Engineer: The target is GTP-dependent dephospho-CoA kinase from an Altiarchaeales archaeon.

Target sequence: MGLTLTDKLRVELKKPLGEVVLNPLDAGEYDTIVCVGDKASSTFIESGFKPKIIVYDGKTAREEIGVSDSIKNYRAKKVSIKNEAGRLNAESFEVFNIAFSDDKPTKIFVEGEEDLLALAAIDKAPDEALIVYGQPGAGLVLVETKKEIKRRVRQIIKEMTEYGHRSG

Starting minibinder: QKKKYRNFALIYDDEDDEVIIIARADGKLFTVRANLKGSEELKELYKRADELWKDKNADEEELEEAISELINAIIEAQQ

Predicted structure:
Amino acid sequence: MGLTLTDKLRVELKKPLGEVVLNPLDAGEYDTIVCVGDKASSTFIESGFKPKIIVYDGKTAREEIGVSDSIKNYRAKKVSIKNEAGRLNAESFEVFNIAFSDDKPTKIFVEGEEDLLALAAIDKAPDEALIVYGQPGAGLVLVETKKEIKRRVRQIIKEMTEYGHRSG
Amino acid sequence: QKKKYRNFALIYDDEDDEVIIIARADGKLFTVRANLKGSEELKELYKRADELWKDKNADEEELEEAISELINAIIEAQQ
């Protein structure tokens, strides 16, 4: 079963889950960094960070030019998933479980929309990890996976509606 | 009878030549893991699924069929 956003959660999630920065170097140092989104991923890699997990989708224009080179050349275990817009599929959570357990970095290609995968990343991350995602028009959102934000994200996930519910 | 799978993740570890497929059938989530070494059949099925997965113009039913064939072949090989 997958999860889908309610209209109320769509409004709530327009607010960033953490500090918004313009300069990736404001992040500080973390043993575990996850970048969700093409821009967050390329920006952190190009700034010298070594993310444990990067997440990118096939909707980045100009894959053959610019930003995608840093992602393309990033040495990591390759994962492919599908994730429809406004949904969070159950397999995405298991992908993060596997990726966090691996001693090598992982790069996750998403066909569809990747933005809700930040929620799965926060839910599955070890304590004291950094989750980074882009905020359109504003910058990069930095989320330290402390107990409070993990609890909030788990409540958000709990409030999401199951998709593909079958009678019977 | 062979199952039809939808909504999946495809994980490939090129150091160990291992594939992990996370898929849904009959409302249940399944994880299937196989090493591709020594099986040209599984390698060919994986390659086909991977090519369709990466092709933005690929027919979704054709991709689902390819993933299902790979999963069913893995399951059968492990019996």

Analyst: Every structure and outcome here is a computed prediction, not a laboratory measurement.

Engineer: What does E15D/K54H do to the starting binder?

Analyst: Glu15 sits in a loop and Lys54 in helix 1, but the starting design has no reliable placement on the target, so their contacts are unknown. The pair is expected to help greatly, and this mutant becomes the incumbent. Asp15 forms salt bridges with target Arg75 and Lys104, while His54 rests against target Phe109. Charge pairing and ring packing plausibly anchor the binder, though neither mutation can be credited alone.

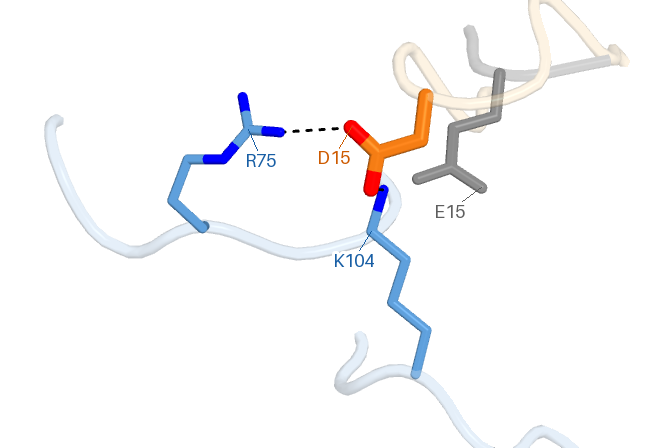
E15D beside target Arg75 and Lys104, with the old side chain gray, the new one orange and target residues blue. Each close-up shows one of several predicted models, with close polar atoms joined by dashes; a bond that most other predictions lack is treated as absent in the text.

Engineer: How about K3P/R6T/D14E, all in loops?

Analyst: Lys3 and Arg6 have no lasting target contact, and Asp14 only grazes target Arg75. Together the mutations are expected to help, and they carry forward. Pro3 and Thr6 stay off the interface, but Glu14 lies against Arg75 and forms a salt bridge, perhaps through its longer reach. Binder Asn7 and Trp53 gain hydrogen bonds to target Glu91 and Glu111 respectively, while binder Asp15 loses its bridge to Lys104.

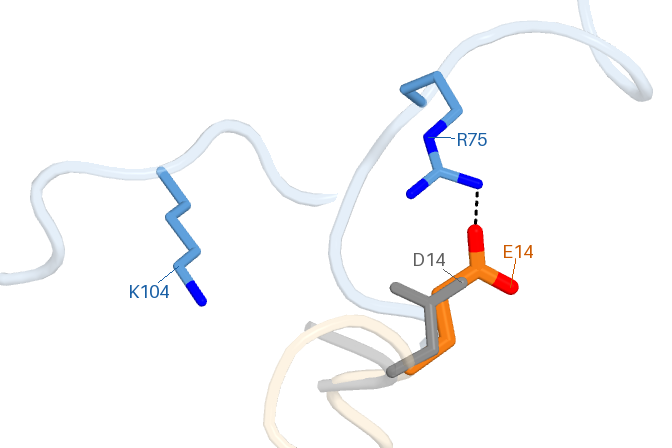
D14E with target Arg75 and Lys104.

Engineer: And L10Q/W53S?

Analyst: Leu10, in strand 1, shares a backbone hydrogen bond with target Ser80. Trp53, in helix 1, covers target Ser80, Ile81, Lys82 and Phe109, besides bonding to Glu111. This mutant is expected to hurt badly. Both new residues merely brush the target, and that backbone bond disappears. Trading two hydrophobic side chains for polar ones probably undermines both packing and strand pairing.

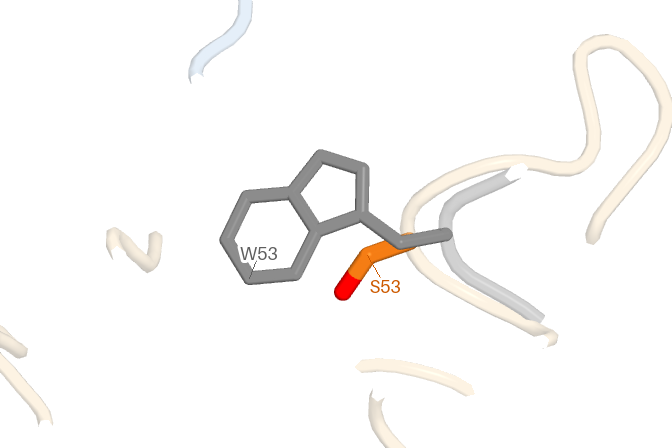
W53S, with the old binder laid onto the new pose.

Engineer: What happens with L10K/D13S/W53Q?

Analyst: Leu10 and Trp53 start with those same contacts, and Asp13, in strand 1, leans on target Lys77 and salt-bridges target Lys104. These mutations are expected to hurt severely. The binder no longer has a dependable pose, so new contacts cannot be read. Losing hydrophobic bulk and a charge pair at once is a plausible cause.

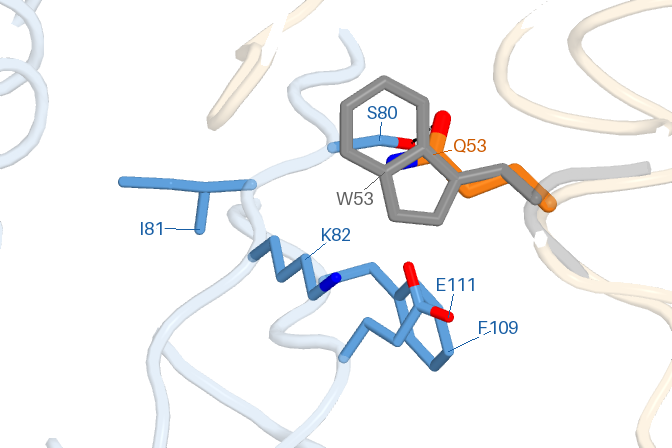
W53Q with target Ser80, Ile81, Lys82, Phe109 and Glu111.

Engineer: What about N7A alone?

Analyst: Loop residue Asn7 packs against target Glu91 and hydrogen-bonds to it. Alanine is expected to hurt a great deal. It holds no stable contact, and although binder Phe8 now meets Glu91, distant links go, including binder Glu60's salt bridge to target Lys82. A side chain reaching Glu91 from position 7 may help seat the whole binder.

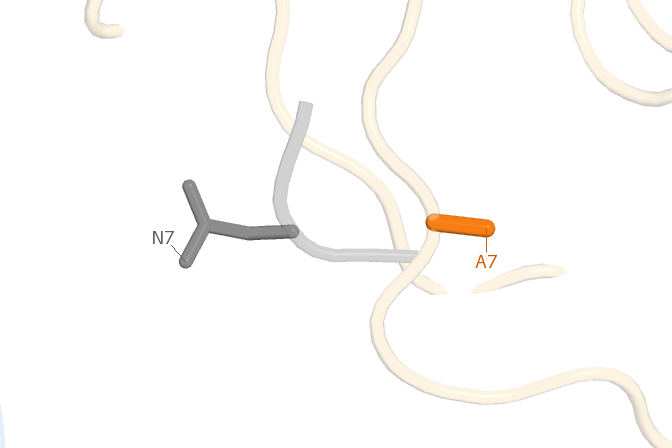
N7A, with the old binder superimposed on the new pose.

Engineer: How does N7P/F30V/H54E fare?

Analyst: Asn7 engages target Glu91, His54 touches target Phe109, and Phe30 in strand 3 has no regular target partner. The combination is expected to hurt heavily. Glu54 keeps the Phe109 contact and bridges to target Lys78, and Val30 stays uninvolved, but Pro7 only skims target Lys82. The echo of N7A suggests position 7 contributes, without clearing the other two.

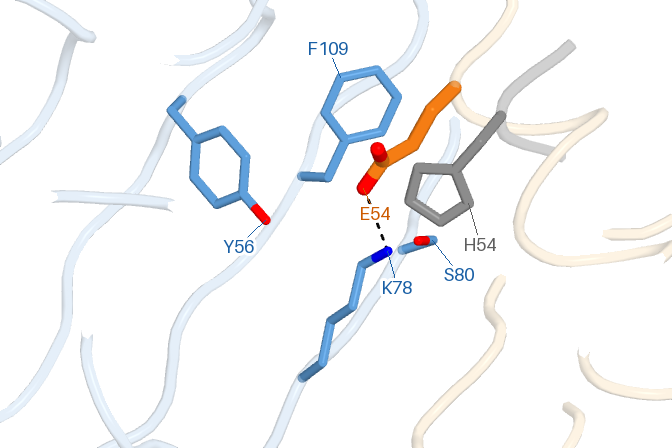
H54E with target Tyr56, Lys78, Ser80 and Phe109.

Engineer: And W53L?

Analyst: Trp53 spans target Ser80 to Lys82, Phe109 and Glu111. Leucine is expected to help, giving a new incumbent. Leu53 packs against Ser80 and Lys82, and its backbone hydrogen-bonds to Lys82. Binder Ile11 reaches target Ile98, binder Asn7 bonds to target Met1, and binder Glu14 bridges to target Lys78, though two other salt bridges go. Given the serine and glutamine mutants, the site seems to want a hydrophobic group without needing a large ring.

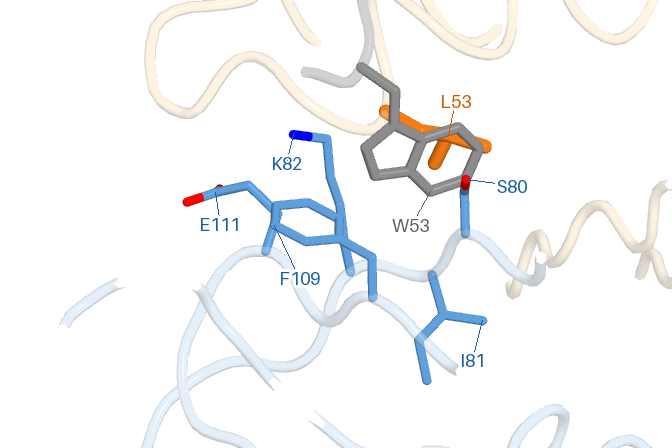
W53L with target Ser80, Ile81, Lys82, Phe109 and Glu111.

Engineer: What comes of the loop mutations N7H/F8M/G27H?

Analyst: Asn7 holds target Met1 and Glu91. Phe8 lightly touches target Ser80, Ile81 and Glu91, as Gly27 does target Ser167. The expected effect is neutral, so the incumbent stays. His7 still bonds to Glu91 and also meets target Asn89, while Met8 and His27 remain peripheral. Histidine apparently can fill asparagine's role.

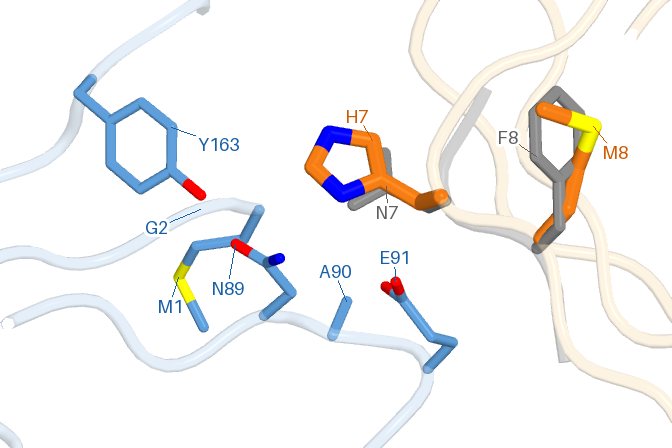
N7H and F8M with target residues including Met1, Asn89 and Glu91.

Engineer: What about I11L/I22V?

Analyst: Ile11, in strand 1, contacts target Lys77, Val79 and Ile98. Ile22, in strand 2, contacts target Glu91, Glu94, Val95 and Ile98. These swaps are expected to hurt. Leu11 loses Lys77, and the shorter Val22 loses Val95 and Ile98. This hydrophobic patch seems sensitive to side-chain length and shape.

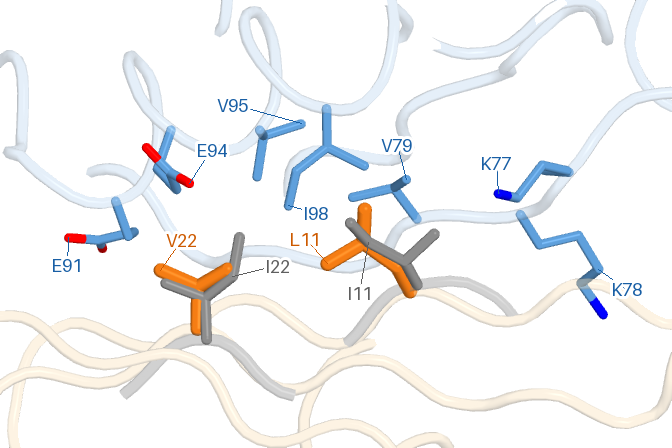
I11L and I22V with target residues including Lys77, Val79, Val95 and Ile98.

Engineer: And D26G?

Analyst: Asp26, in a loop, makes only glancing contact with target Ser167. No real change is expected, and the mutation is not kept. Gly26 loses that touch, which probably contributes little.

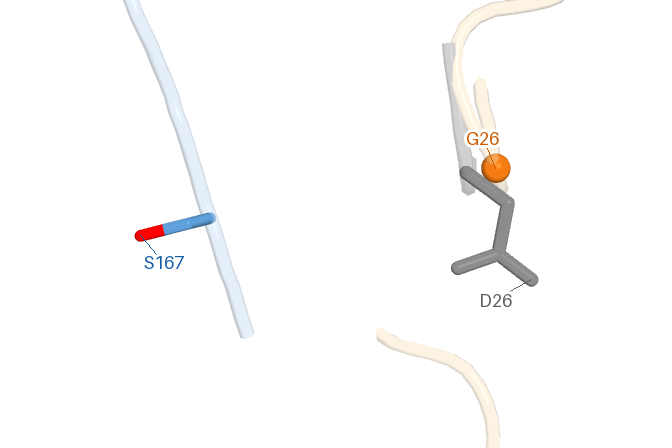
D26G with target Ser167.

Engineer: What if it comes as D26G/Y46F/N57D?

Analyst: Asp26 grazes target Ser167, while Tyr46 in helix 1 and loop residue Asn57 lack persistent target contacts. This set is expected to hurt. None of the new residues engages the target, yet the backbones of binder Leu52 and Leu53 lose their bonds to target Lys82. Since D26G alone is neutral, suspicion falls on the other two or the combination, though their own contacts offer no explanation.

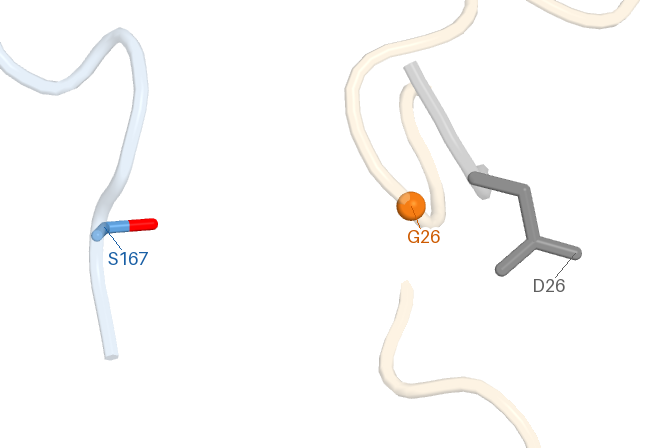
D26G in the triple mutant, with target Ser167.

Engineer: How does D16L do?

Analyst: Loop residue Asp16 forms a salt bridge with target Lys104. Replacing it is expected to hurt. Leu16 hardly reaches the lysine and cannot pair with its charge. Binder Asp15 picks up a bridge to Lys104, apparently without compensating, and binder Leu53 loses its bond to target Lys82.

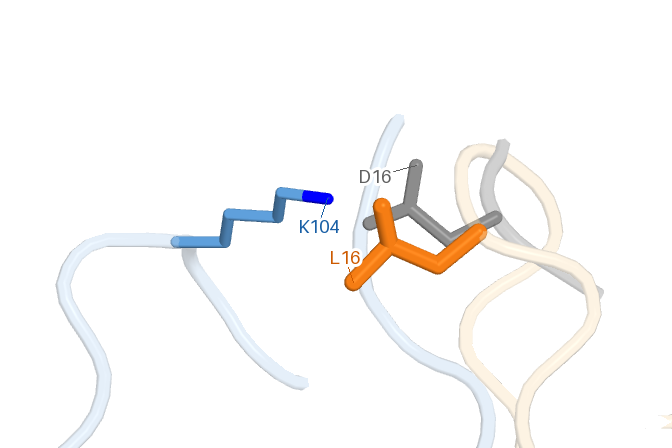
D16L with target Lys104.

Engineer: What about T31A, in strand 3?

Analyst: Thr31 just brushes target Glu94. Alanine here is expected to hurt. That contact vanishes, along with binder Asn7's hydrogen bonds and binder Glu14's bridge to target Lys78. The local contact explains little, but beta-branched threonine suits strands and may steady the sheet.

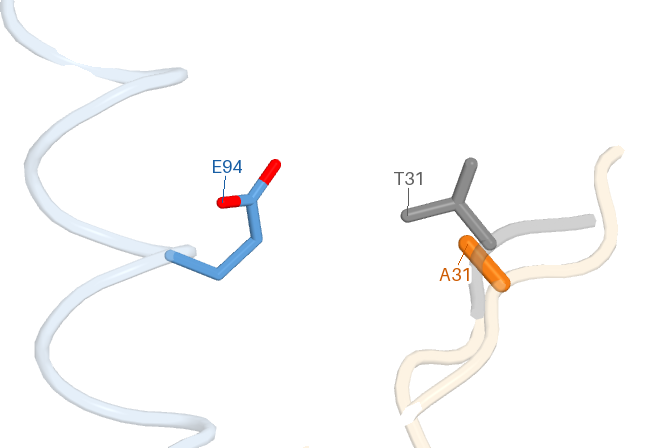
T31A with target Glu94.

Engineer: And L52R/L63I?

Analyst: Both leucines meet target Lys82, Leu52 through a backbone hydrogen bond from helix 1 and Leu63 by packing from helix 2. The pair is expected to hurt. Arg52 disengages, Ile63 keeps only a faint touch, and binder Leu53 loses its bond too. A nearby positive charge or the altered branching could disturb the lysine's cradle.

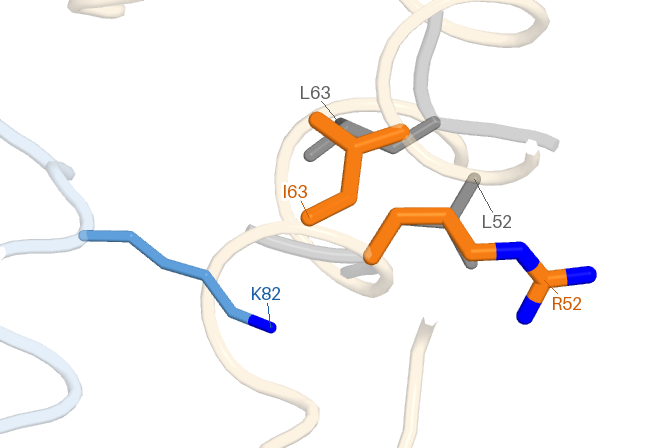
L52R and L63I with target Lys82.

Engineer: What does L52D/L53S do?

Analyst: Both backbones bond to target Lys82, and Leu53 also packs against it and target Ser80. This is expected to hurt sharply. Ser53 hydrogen-bonds to Ser80, but Asp52 finds no target partner, both bonds to Lys82 go, and binder Asn7 releases target Glu91. Polar contacts seem a poor substitute for leucine packing here.

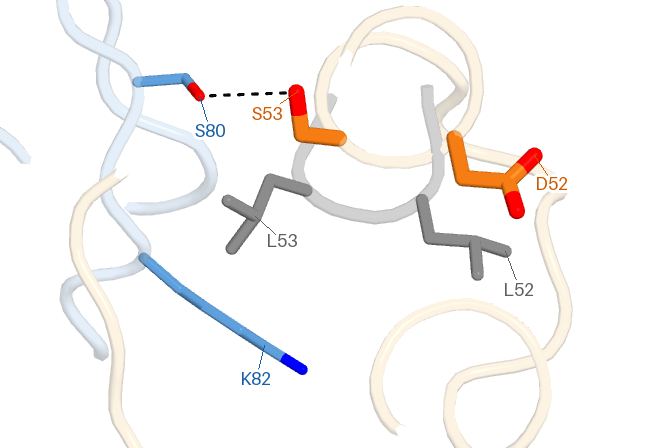
L52D and L53S with target Ser80 and Lys82.

Engineer: How about F8P?

Analyst: Phe8, in the loop before strand 1, only skims target Ser80, Ile81 and Glu91. Proline is expected to help, and this mutant takes over as incumbent. Pro8 itself just grazes Ser80 and Ile81, but binder Arg24 now packs against Glu91 and salt-bridges it, while binder Asn7 keeps its Glu91 packing and loses its hydrogen bonds. A stiffer loop may favor this arrangement.

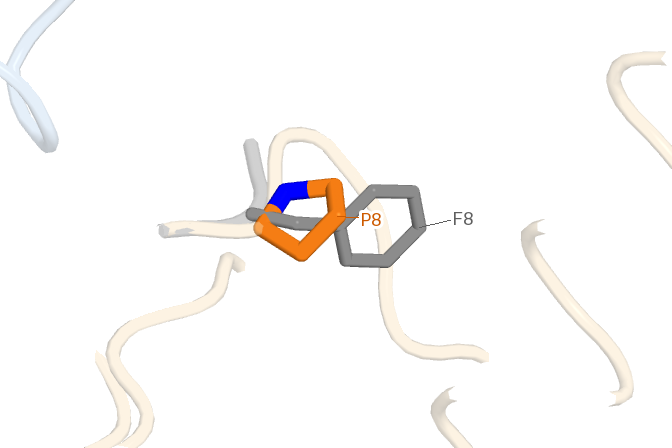
Close-up of F8P.

Engineer: Which design is best overall?

Analyst: The one carrying K3P/R6T/F8P/D14E/E15D/W53L/K54H, predicted to be far better than the start, with a confidently modelled interface.

Its sequence: QKPKYTNPALIYDEDDDEVIIIARADGKLFTVRANLKGSEELKELYKRADELLHDKNADEEELEEAISELINAIIEAQQ

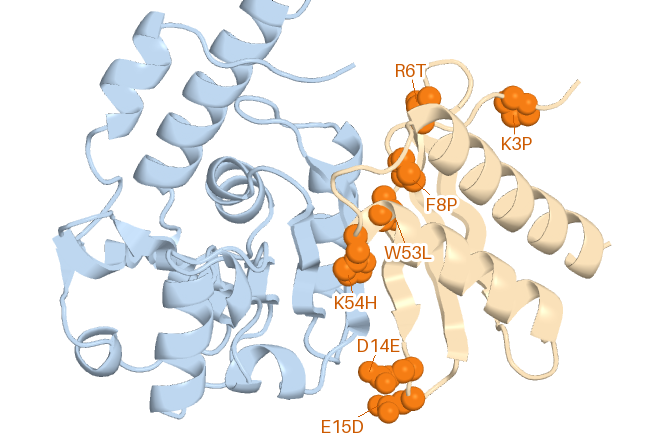
The final complex, with the target pale blue, the binder pale orange and side chains that differ from the start as orange spheres.

Engineer: So what does this target want from a binder?

Analyst: The predictions favor strand pairing, with the backbones of binder Leu10 and Tyr12 bonded to target Ser80 and Lys78. Beside it, binder isoleucines 11, 20 and 22 cover the patch formed by target Val79, Val95 and Ile98. Acidic residues at binder positions 13 to 16 suit target Arg75 and Lys104. Target Glu91 is best met by binder Arg24 and a polar side chain such as asparagine at 7, with proline at 8.

Around target Lys82, the predictions favor backbone hydrogen bonds from binder residues 52, 53 and 55 and leucine packing from 53 and 63, with binder His54 against target Phe109. They disfavor alanine at binder positions 7 or 31 and leucine at 16. Judging from combined mutations only, they also disfavor polar residues at 10, 52 or 53 and a shorter side chain at 22.